# Reading the interface of a CutA minibinder

The target is CutA, a divalent-cation tolerance protein from Shewanella: MQNKLLLVITTLPSKESATELAKELIEKKLAACIQISAPVCSIYLWQDKVCEEQEYQLQIKCTQACYSVLEQTISQRHPYQVPEIIAIAINDGLPEYINWVNEVTST

The starting design is an 89-residue minibinder: SNHILTPYEEGLRNIRILFELAFEEMEKGEDSEEVERTNIQALERYLERVEEEGIREILREHIRVLKEYRGSGGFEEVARALYEEVKAQ

The predicted pose of the binder on its target:
């Protein structure tokens, strides 16, 4: 098929920063569609303590061709030095949707 | 615009954005040496993933040129020249 689609996940500490980043990625045509989650509970170890924080997850649909630039953009906007940015390959989907993602990110 | 970019045109856009990100950091007053290092790393990461051979050749040449001037104090001048080359295509 054309370009491989990716679901990219990143998590931000505020809805405002998540929204600003999402809008920029869409405006630059680095992503076709982004969902911002309801608040999620992030659980992790920090200084030997289990911590709980409220964050917002971005679910970003993009192509492999855009990924590296998308990753760099997220890194530069993200408030953390080492932000959570991971990509999951999308193996299948509605053909018209897959085509739309490819079109939007290549215009 | 409804123009569909070819893989080559898409690659040129992507390279342009990577340089624009570097220029933004310099305009914010970020350390020039740090911006240079980050820009080179971003170009290298893109080269690892891009398949279009023309774009791969441009990236290799840009990375080579940027590394020759690393730490010389000429990063911005060289980067802007490379950026203008990409825009002229």
């Amino acid at each position: 098929m054309q370009n491989k689609l990716l679901l990219v996940i990143t998590t931000l500490p505020s809805k405002e920063s998540a929204t600003e980043l999402a809008k920029e990625l869409i405006e630059k045509k680095l992503a076709a569609c982004i969902q911002i989650s309801a608040p999620v509970c992030s659980i992790y170890l920090w200084q030997d303590k289990v911590c709980e924080e409220q964050e917002y997850q971005l679910q970003i649909k993009c192509t492999q061709a855009c990924y590296s630039v998308l990753e760099q953009t997220i890194s530069q906007r993200h408030p953390y030095q080492v932000p959570e940015i991971i990509a999951i390959a999308i193996n299948d989907g509605l053909p018209e949707y897959i085509n739309w993602v490819n079109e939007v990110t290549s215009t | 615009s409804n123009h569909i970019l070819t893989p080559y045109e898409e690659g040129l856009r992507n390279i342009r954005i990577l340089f624009e990100l570097a220029f933004e950091e310099m305009e914010k007053g970020e350390d020039s040496e740090e911006v240079e290092r980050t820009n080179i790393q971003a170009l290298e990461r893109y080269l690892e993933r891009v398949e279009e051979e023309g774009i791969r050749e441009i990236l290799r040449e840009h990375i080579r040129v940027l590394k020759e001037y690393r730490g010389s104090g000429g990063f911005e001048e060289v980067a802007r020249a490379l950026y203008e080359e990409v825009k002229a295509q």

The site spans the target's helical residues between A65 and R77, a patch at K28–L30, and the tail ending at T107. The binder meets it with an N-terminal loop and helices 1 and 2. All structures and binding effects here are computed predictions, and none has been measured.

Each candidate carries mutations in the binder and is compared with the baseline, the best design so far.

## Along helix 1

Problem: Binder E24 forms a salt bridge with target R77. What does E24Y do?

Solution: Predicted affinity decreases, and the baseline stays. The candidate has no reliable pose, but tyrosine probably cannot replace the attraction between opposite charges.

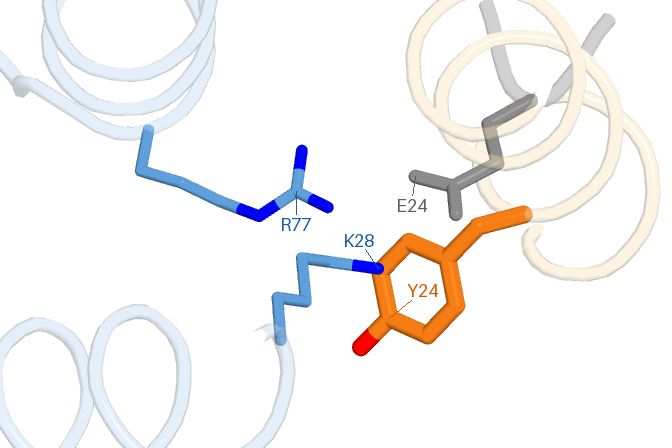
E24Y near target K28 and R77, with the old side chain gray, the new one orange and target residues blue. Dashes in these pictures mark polar contacts in a single prediction; some don't hold up in repeat predictions, and the text doesn't count them.

Problem: Binder N14 hydrogen-bonds to the backbone of target A65 and rests against V69. Is N14D tolerated?

Solution: It is a far poorer predicted binder, with no dependable placement. Aspartate keeps the shape but lacks asparagine's hydrogen-bond donor and may bury a charge.

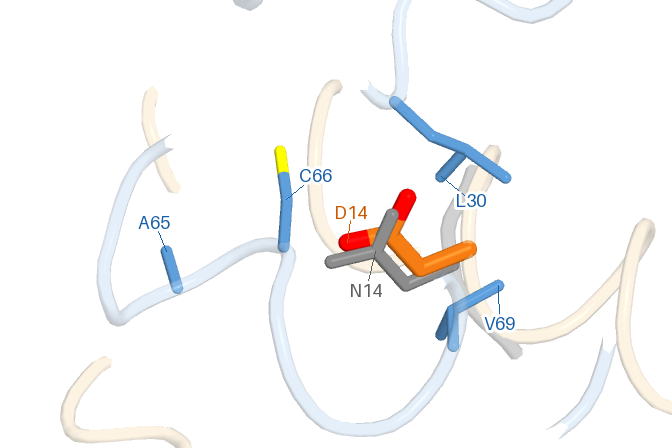
N14D beside target L30, A65, C66 and V69.

Problem: Binder I17 sits against target L30 and V69. How does I17F fare?

Solution: Predicted affinity increases, making this the baseline. The ring keeps both partners and may cover this hydrophobic patch more fully. Elsewhere, binder E10 meets target A65, and binder R49 takes over from R45 in pairing with target E71.

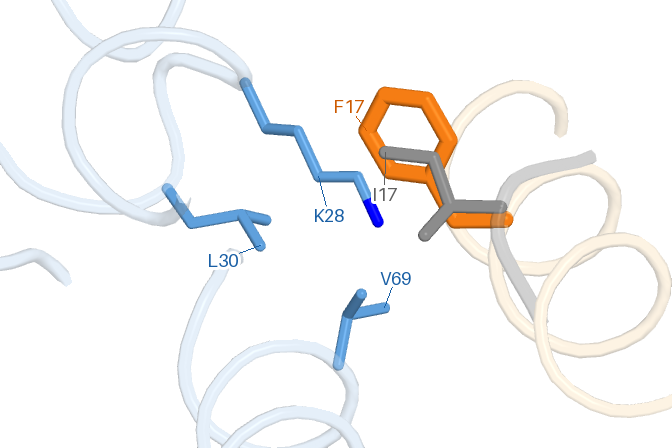
I17F with target K28, L30 and V69.

Problem: Binder L18 contacts target V69 and Q72, while L21 lies against target Q72, T73 and Q76. What follows from L18W+L21Y?

Solution: Predicted affinity decreases sharply, and no convincing pose emerges. The aromatics may crowd the target helix, though this pair cannot tell us which is responsible.

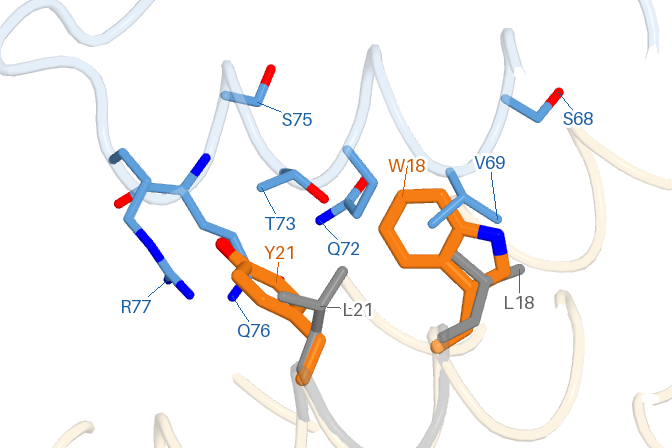
L18W+L21Y laid onto the earlier pose, near target V69, Q72, T73 and Q76.

## The N-terminal loop and the helices

Problem: In the binder's loop, N2 grazes target T107, and I4 grazes target S106 and T107. Does N2E+I4Q matter?

Solution: This better predicted binder becomes the baseline. E2 still brushes target T107 and Q4 brushes S106, so contacts do not explain the gain, and neither mutation can take sole credit.

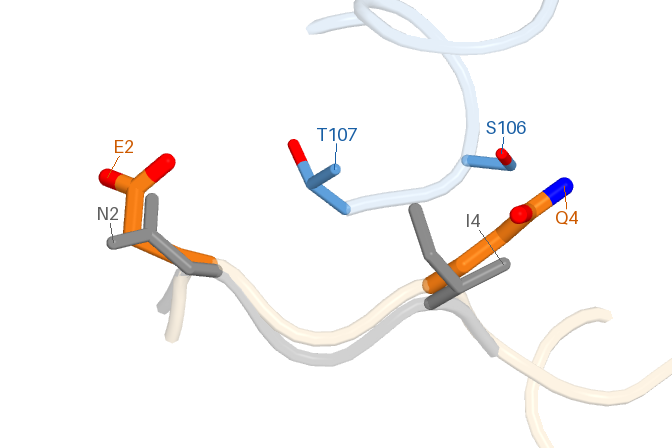
N2E+I4Q by target S106 and T107.

Problem: Binder F17 covers target L30 and V69, and E25 leans on and hydrogen-bonds to target Q76. What about F17L+E25L?

Solution: The candidate is a much poorer predicted binder. L17 keeps target V69 but loses L30, and L25 touches target Q76 without the hydrogen bond. Binder R13 and L21 also lose contacts, and binder E24 nears the like-charged target E24. The helix may be reseated, through either mutation or both.

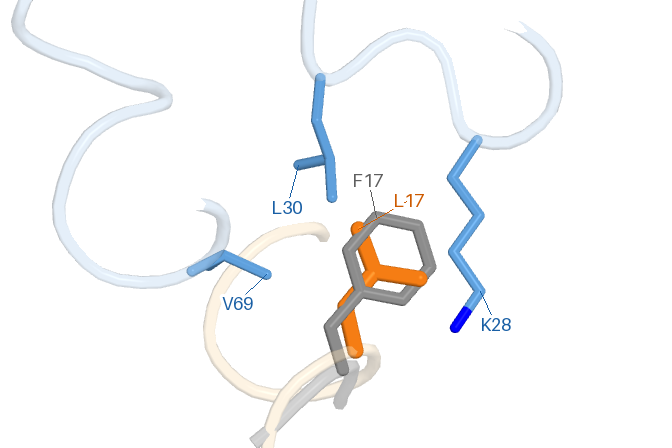
F17L with target K28, L30 and V69.

Problem: Binder K28 lies near target R77, another positive charge. What does K28G change?

Solution: Predicted affinity is essentially unchanged, so the baseline stands. Glycine makes no lasting contact, and binder E25 loses its hydrogen bond to target Q76. Any relief from repulsion may be small, or offset by glycine's poor fit in helices.

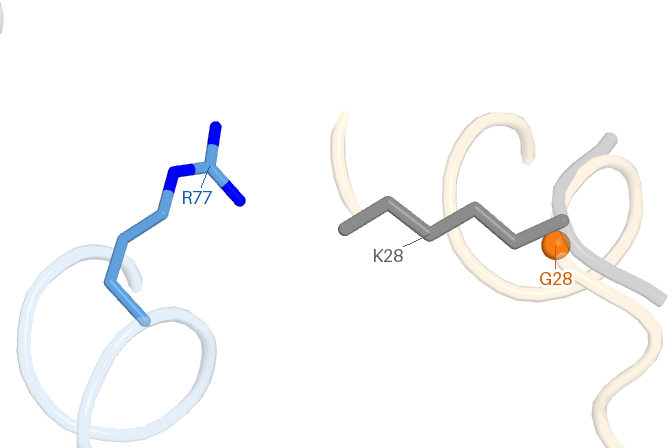
K28G near target R77.

Problem: Binder L18 nestles against target V69 and Q72. How does L18W behave alone?

Solution: Predicted affinity decreases steeply, with no trustworthy pose. Tryptophan is probably too bulky here. It could account for the earlier L18W+L21Y result, leaving L21Y's effect unknown.

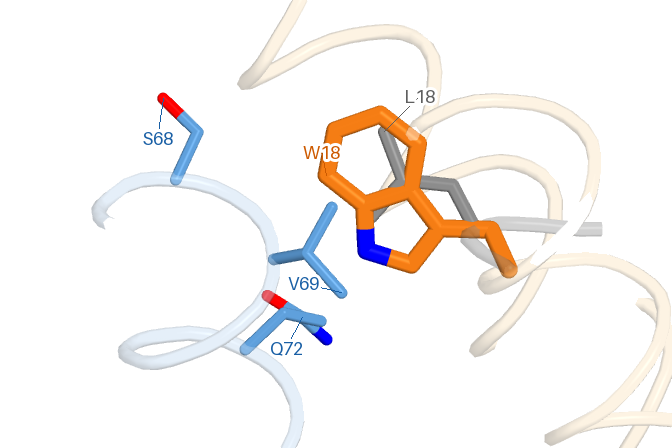
L18W against target S68, V69 and Q72.

Problem: Binder Q4 skims target S106, and R45, on helix 2, skims target S68 and E71. Where does Q4N+R45D lead?

Solution: It yields a far poorer predicted binder. N4 lightly touches the target's tail, binder L5 and R13 lose hold of target T107, and D45 sits near the negative target E71. Repulsion is plausible, but the mutations are not separated.

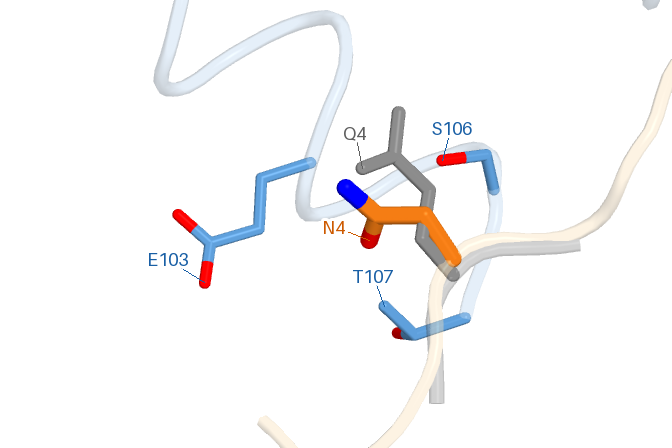
Q4N beside target E103, S106 and T107.

## The ends of helix 1

Problem: Binder E24 pairs with target R77, and E25 contacts target Q76. What happens with E24M+E25I?

Solution: There is a large decrease in predicted affinity, and the pose is uncertain. Hydrophobic side chains likely suit this polar edge badly, consistent with E24Y, although their individual shares are unknown.

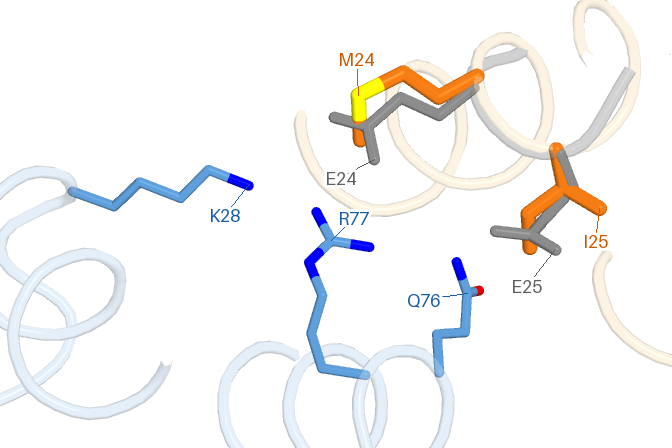
E24M+E25I laid onto the earlier pose, near target K28, Q76 and R77.

Problem: Binder E10 makes only glancing contact with target N3, A65, T105 and S106. How does E10I compare?

Solution: Predicted affinity increases, and E10I joins the baseline. Isoleucine settles against target S106, suggesting that a branched hydrophobic group fits here better than a loosely placed charge.

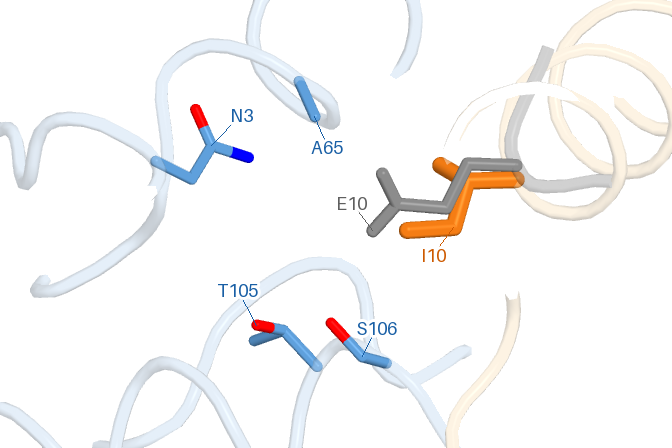
E10I among target N3, A65, T105 and S106.

Problem: Target R77 has binder E24 as its salt-bridge partner and binder K28 nearby. What is the effect of E24L+K28E?

Solution: The result is a much poorer predicted binder. L24 just reaches target Q76, and E28 finds no steady partner. Binder R45 regains its pairing with target E71, but the lost bridge to R77 probably matters more. Neither mutation is tested alone.

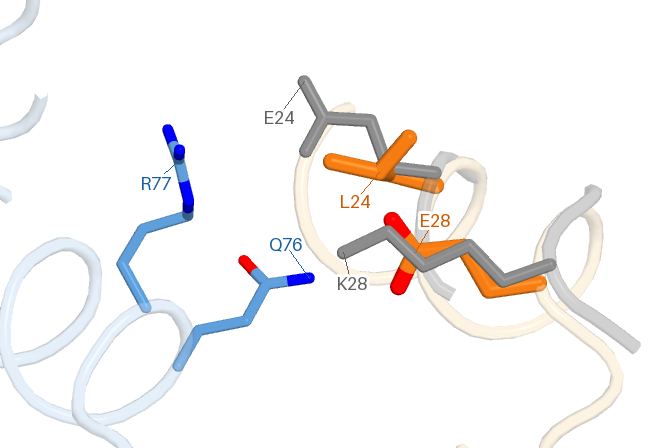
E24L+K28E near target Q76 and R77.

Problem: Binder I10 rests on target S106. What does I10G do?

Solution: Predicted affinity decreases, so isoleucine stays. Glycine has no persistent target contact, and its flexibility may also loosen the helix.

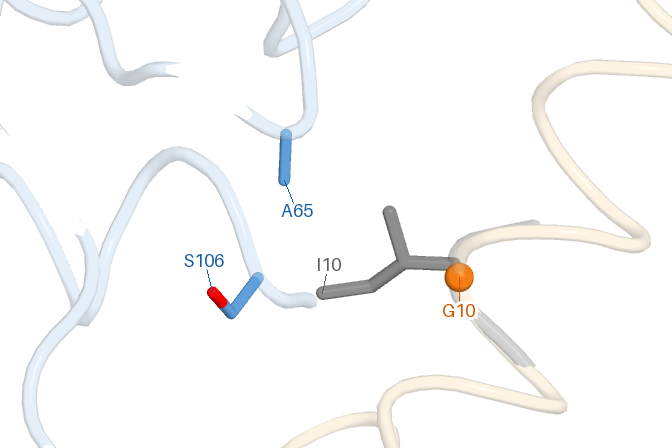
I10G with target A65 and S106.

Problem: Binder E2 brushes target T107, while R13 hydrogen-bonds to the backbone of target K29, T105 and T107. How does E2M+R13S fare?

Solution: It is a far poorer predicted binder, lacking a credible pose. Serine is too short to span arginine's partners, making R13S the likelier cause, though E2M may contribute.

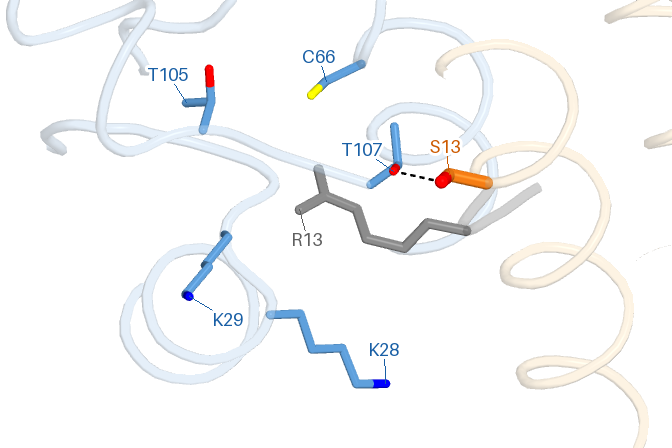
R13S near target K29, T105 and T107.

## Across the binding face

Problem: Binder F17 now contacts target K28, L30 and V69. What comes of the reversal F17I?

Solution: Predicted affinity holds about level, and F17 stays. Isoleucine keeps target K28 and V69 but loses L30. Binder Y46 and R49 gain contacts with target S68, perhaps compensating, while binder Q4 slips off target S106. The ring's earlier advantage seems to depend on context.

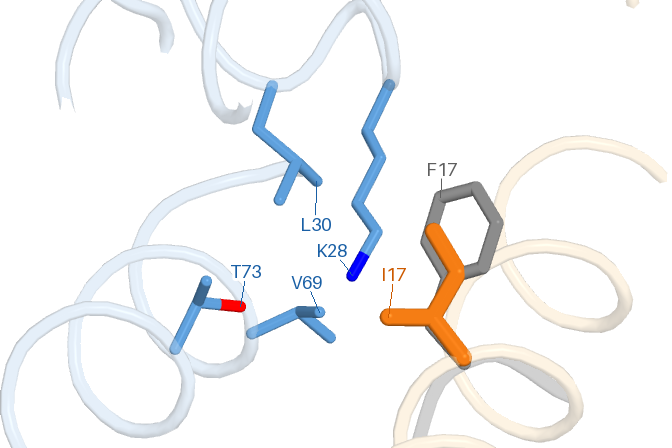
F17I with target K28, L30, V69 and T73.

Problem: Binder L21 lies on target Q72, T73 and Q76, and its backbone hydrogen-bonds to Q76. Does L21I make a difference?

Solution: This is a poorer predicted binder. Isoleucine keeps the neighbours but loses the hydrogen bond, while binder E25 gains a salt bridge to target R77. Branching close to the backbone may disturb the fit.

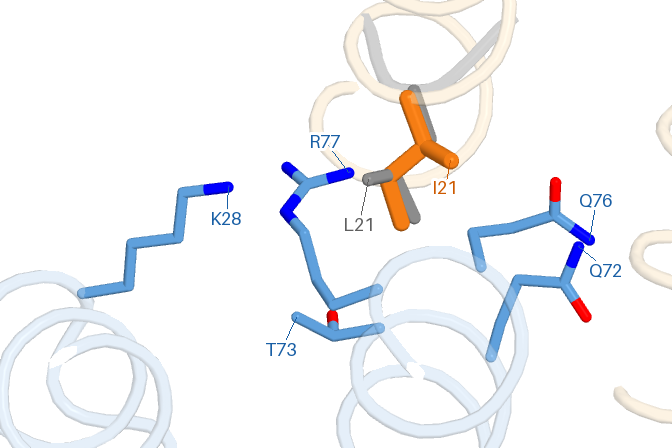
L21I beside target Q72, T73, Q76 and R77.

Problem: Binder R45 only grazes target S68, E71 and Q72. What about R45Q?

Solution: Predicted affinity decreases sharply. Glutamine grazes the same residues, so contacts offer no explanation. Positive charge near target E71 may help without a steady salt bridge, which would also fit Q4N+R45D.

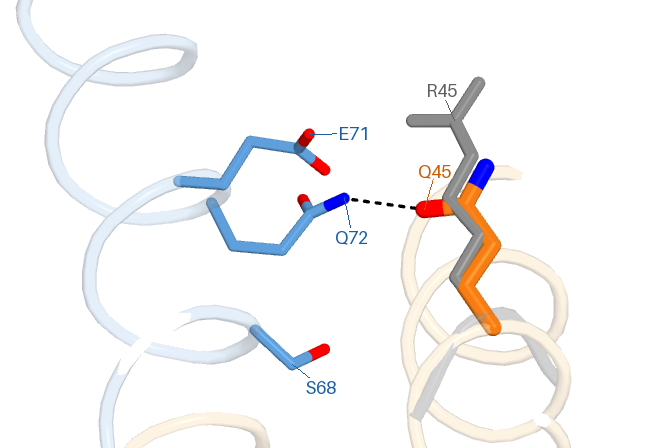
R45Q near target S68, E71 and Q72.

Problem: Binder I10 leans against target S106. How does I10A compare?

Solution: Predicted affinity decreases, leaving the baseline in place. Alanine makes no lasting contact, and binder Q4 loses its packing on target S106. Since alanine favors helices, missing bulk is the simplest explanation for both this and I10G.

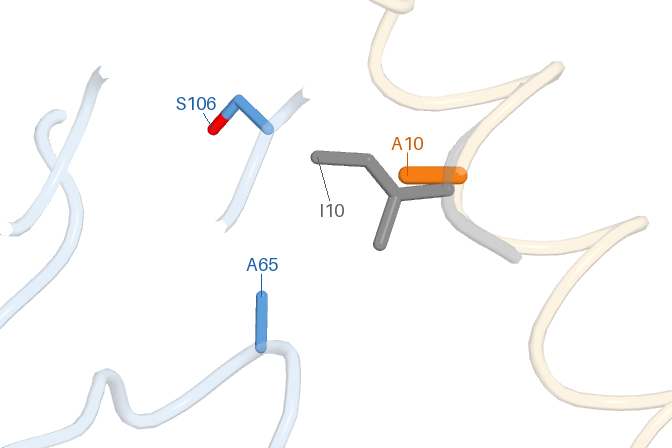
I10A with target A65 and S106.

## The whole interface

The best design carries N2E+I4Q+E10I+I17F. It is a far better predicted binder than the start, with a confidently modelled interface.

Its sequence is: SEHQLTPYEIGLRNIRFLFELAFEEMEKGEDSEEVERTNIQALERYLERVEEEGIREILREHIRVLKEYRGSGGFEEVARALYEEVKAQ

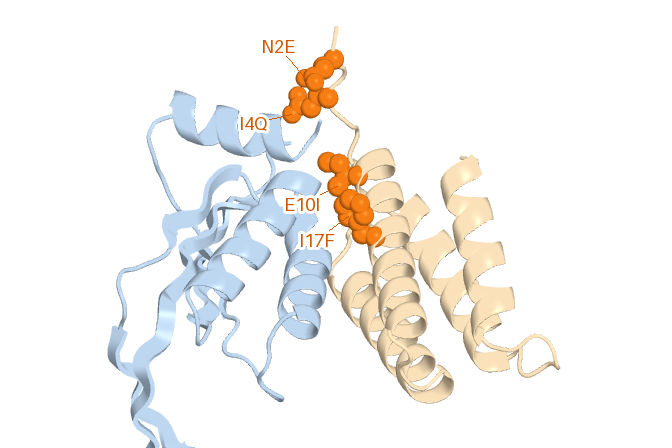
The final complex, with the target pale blue, the binder pale orange and side chains that differ from the start as orange spheres.

At the centre, the predictions favor hydrophobic side chains of the right shape: phenylalanine or isoleucine at binder position 17 over target V69, and leucines at 18 and 21 along target V69, Q72, T73 and Q76. Toward the target's tail, they favor isoleucine at 10 and the loop pair E2 and Q4, while binder L5 holds target S106 and T107.

Around that centre, they favor keeping specific polar groups. Binder R13 and N14 hydrogen-bond to the target's backbone, binder E24 pairs with target R77, and binder R45 and R49 supply positive charge near target E71. Binder K28 appears dispensable.

The predictions argue against aspartate at binder position 14, tryptophan at 18, isoleucine at 21, tiny residues at 10, and removing the charge at 24 or 45.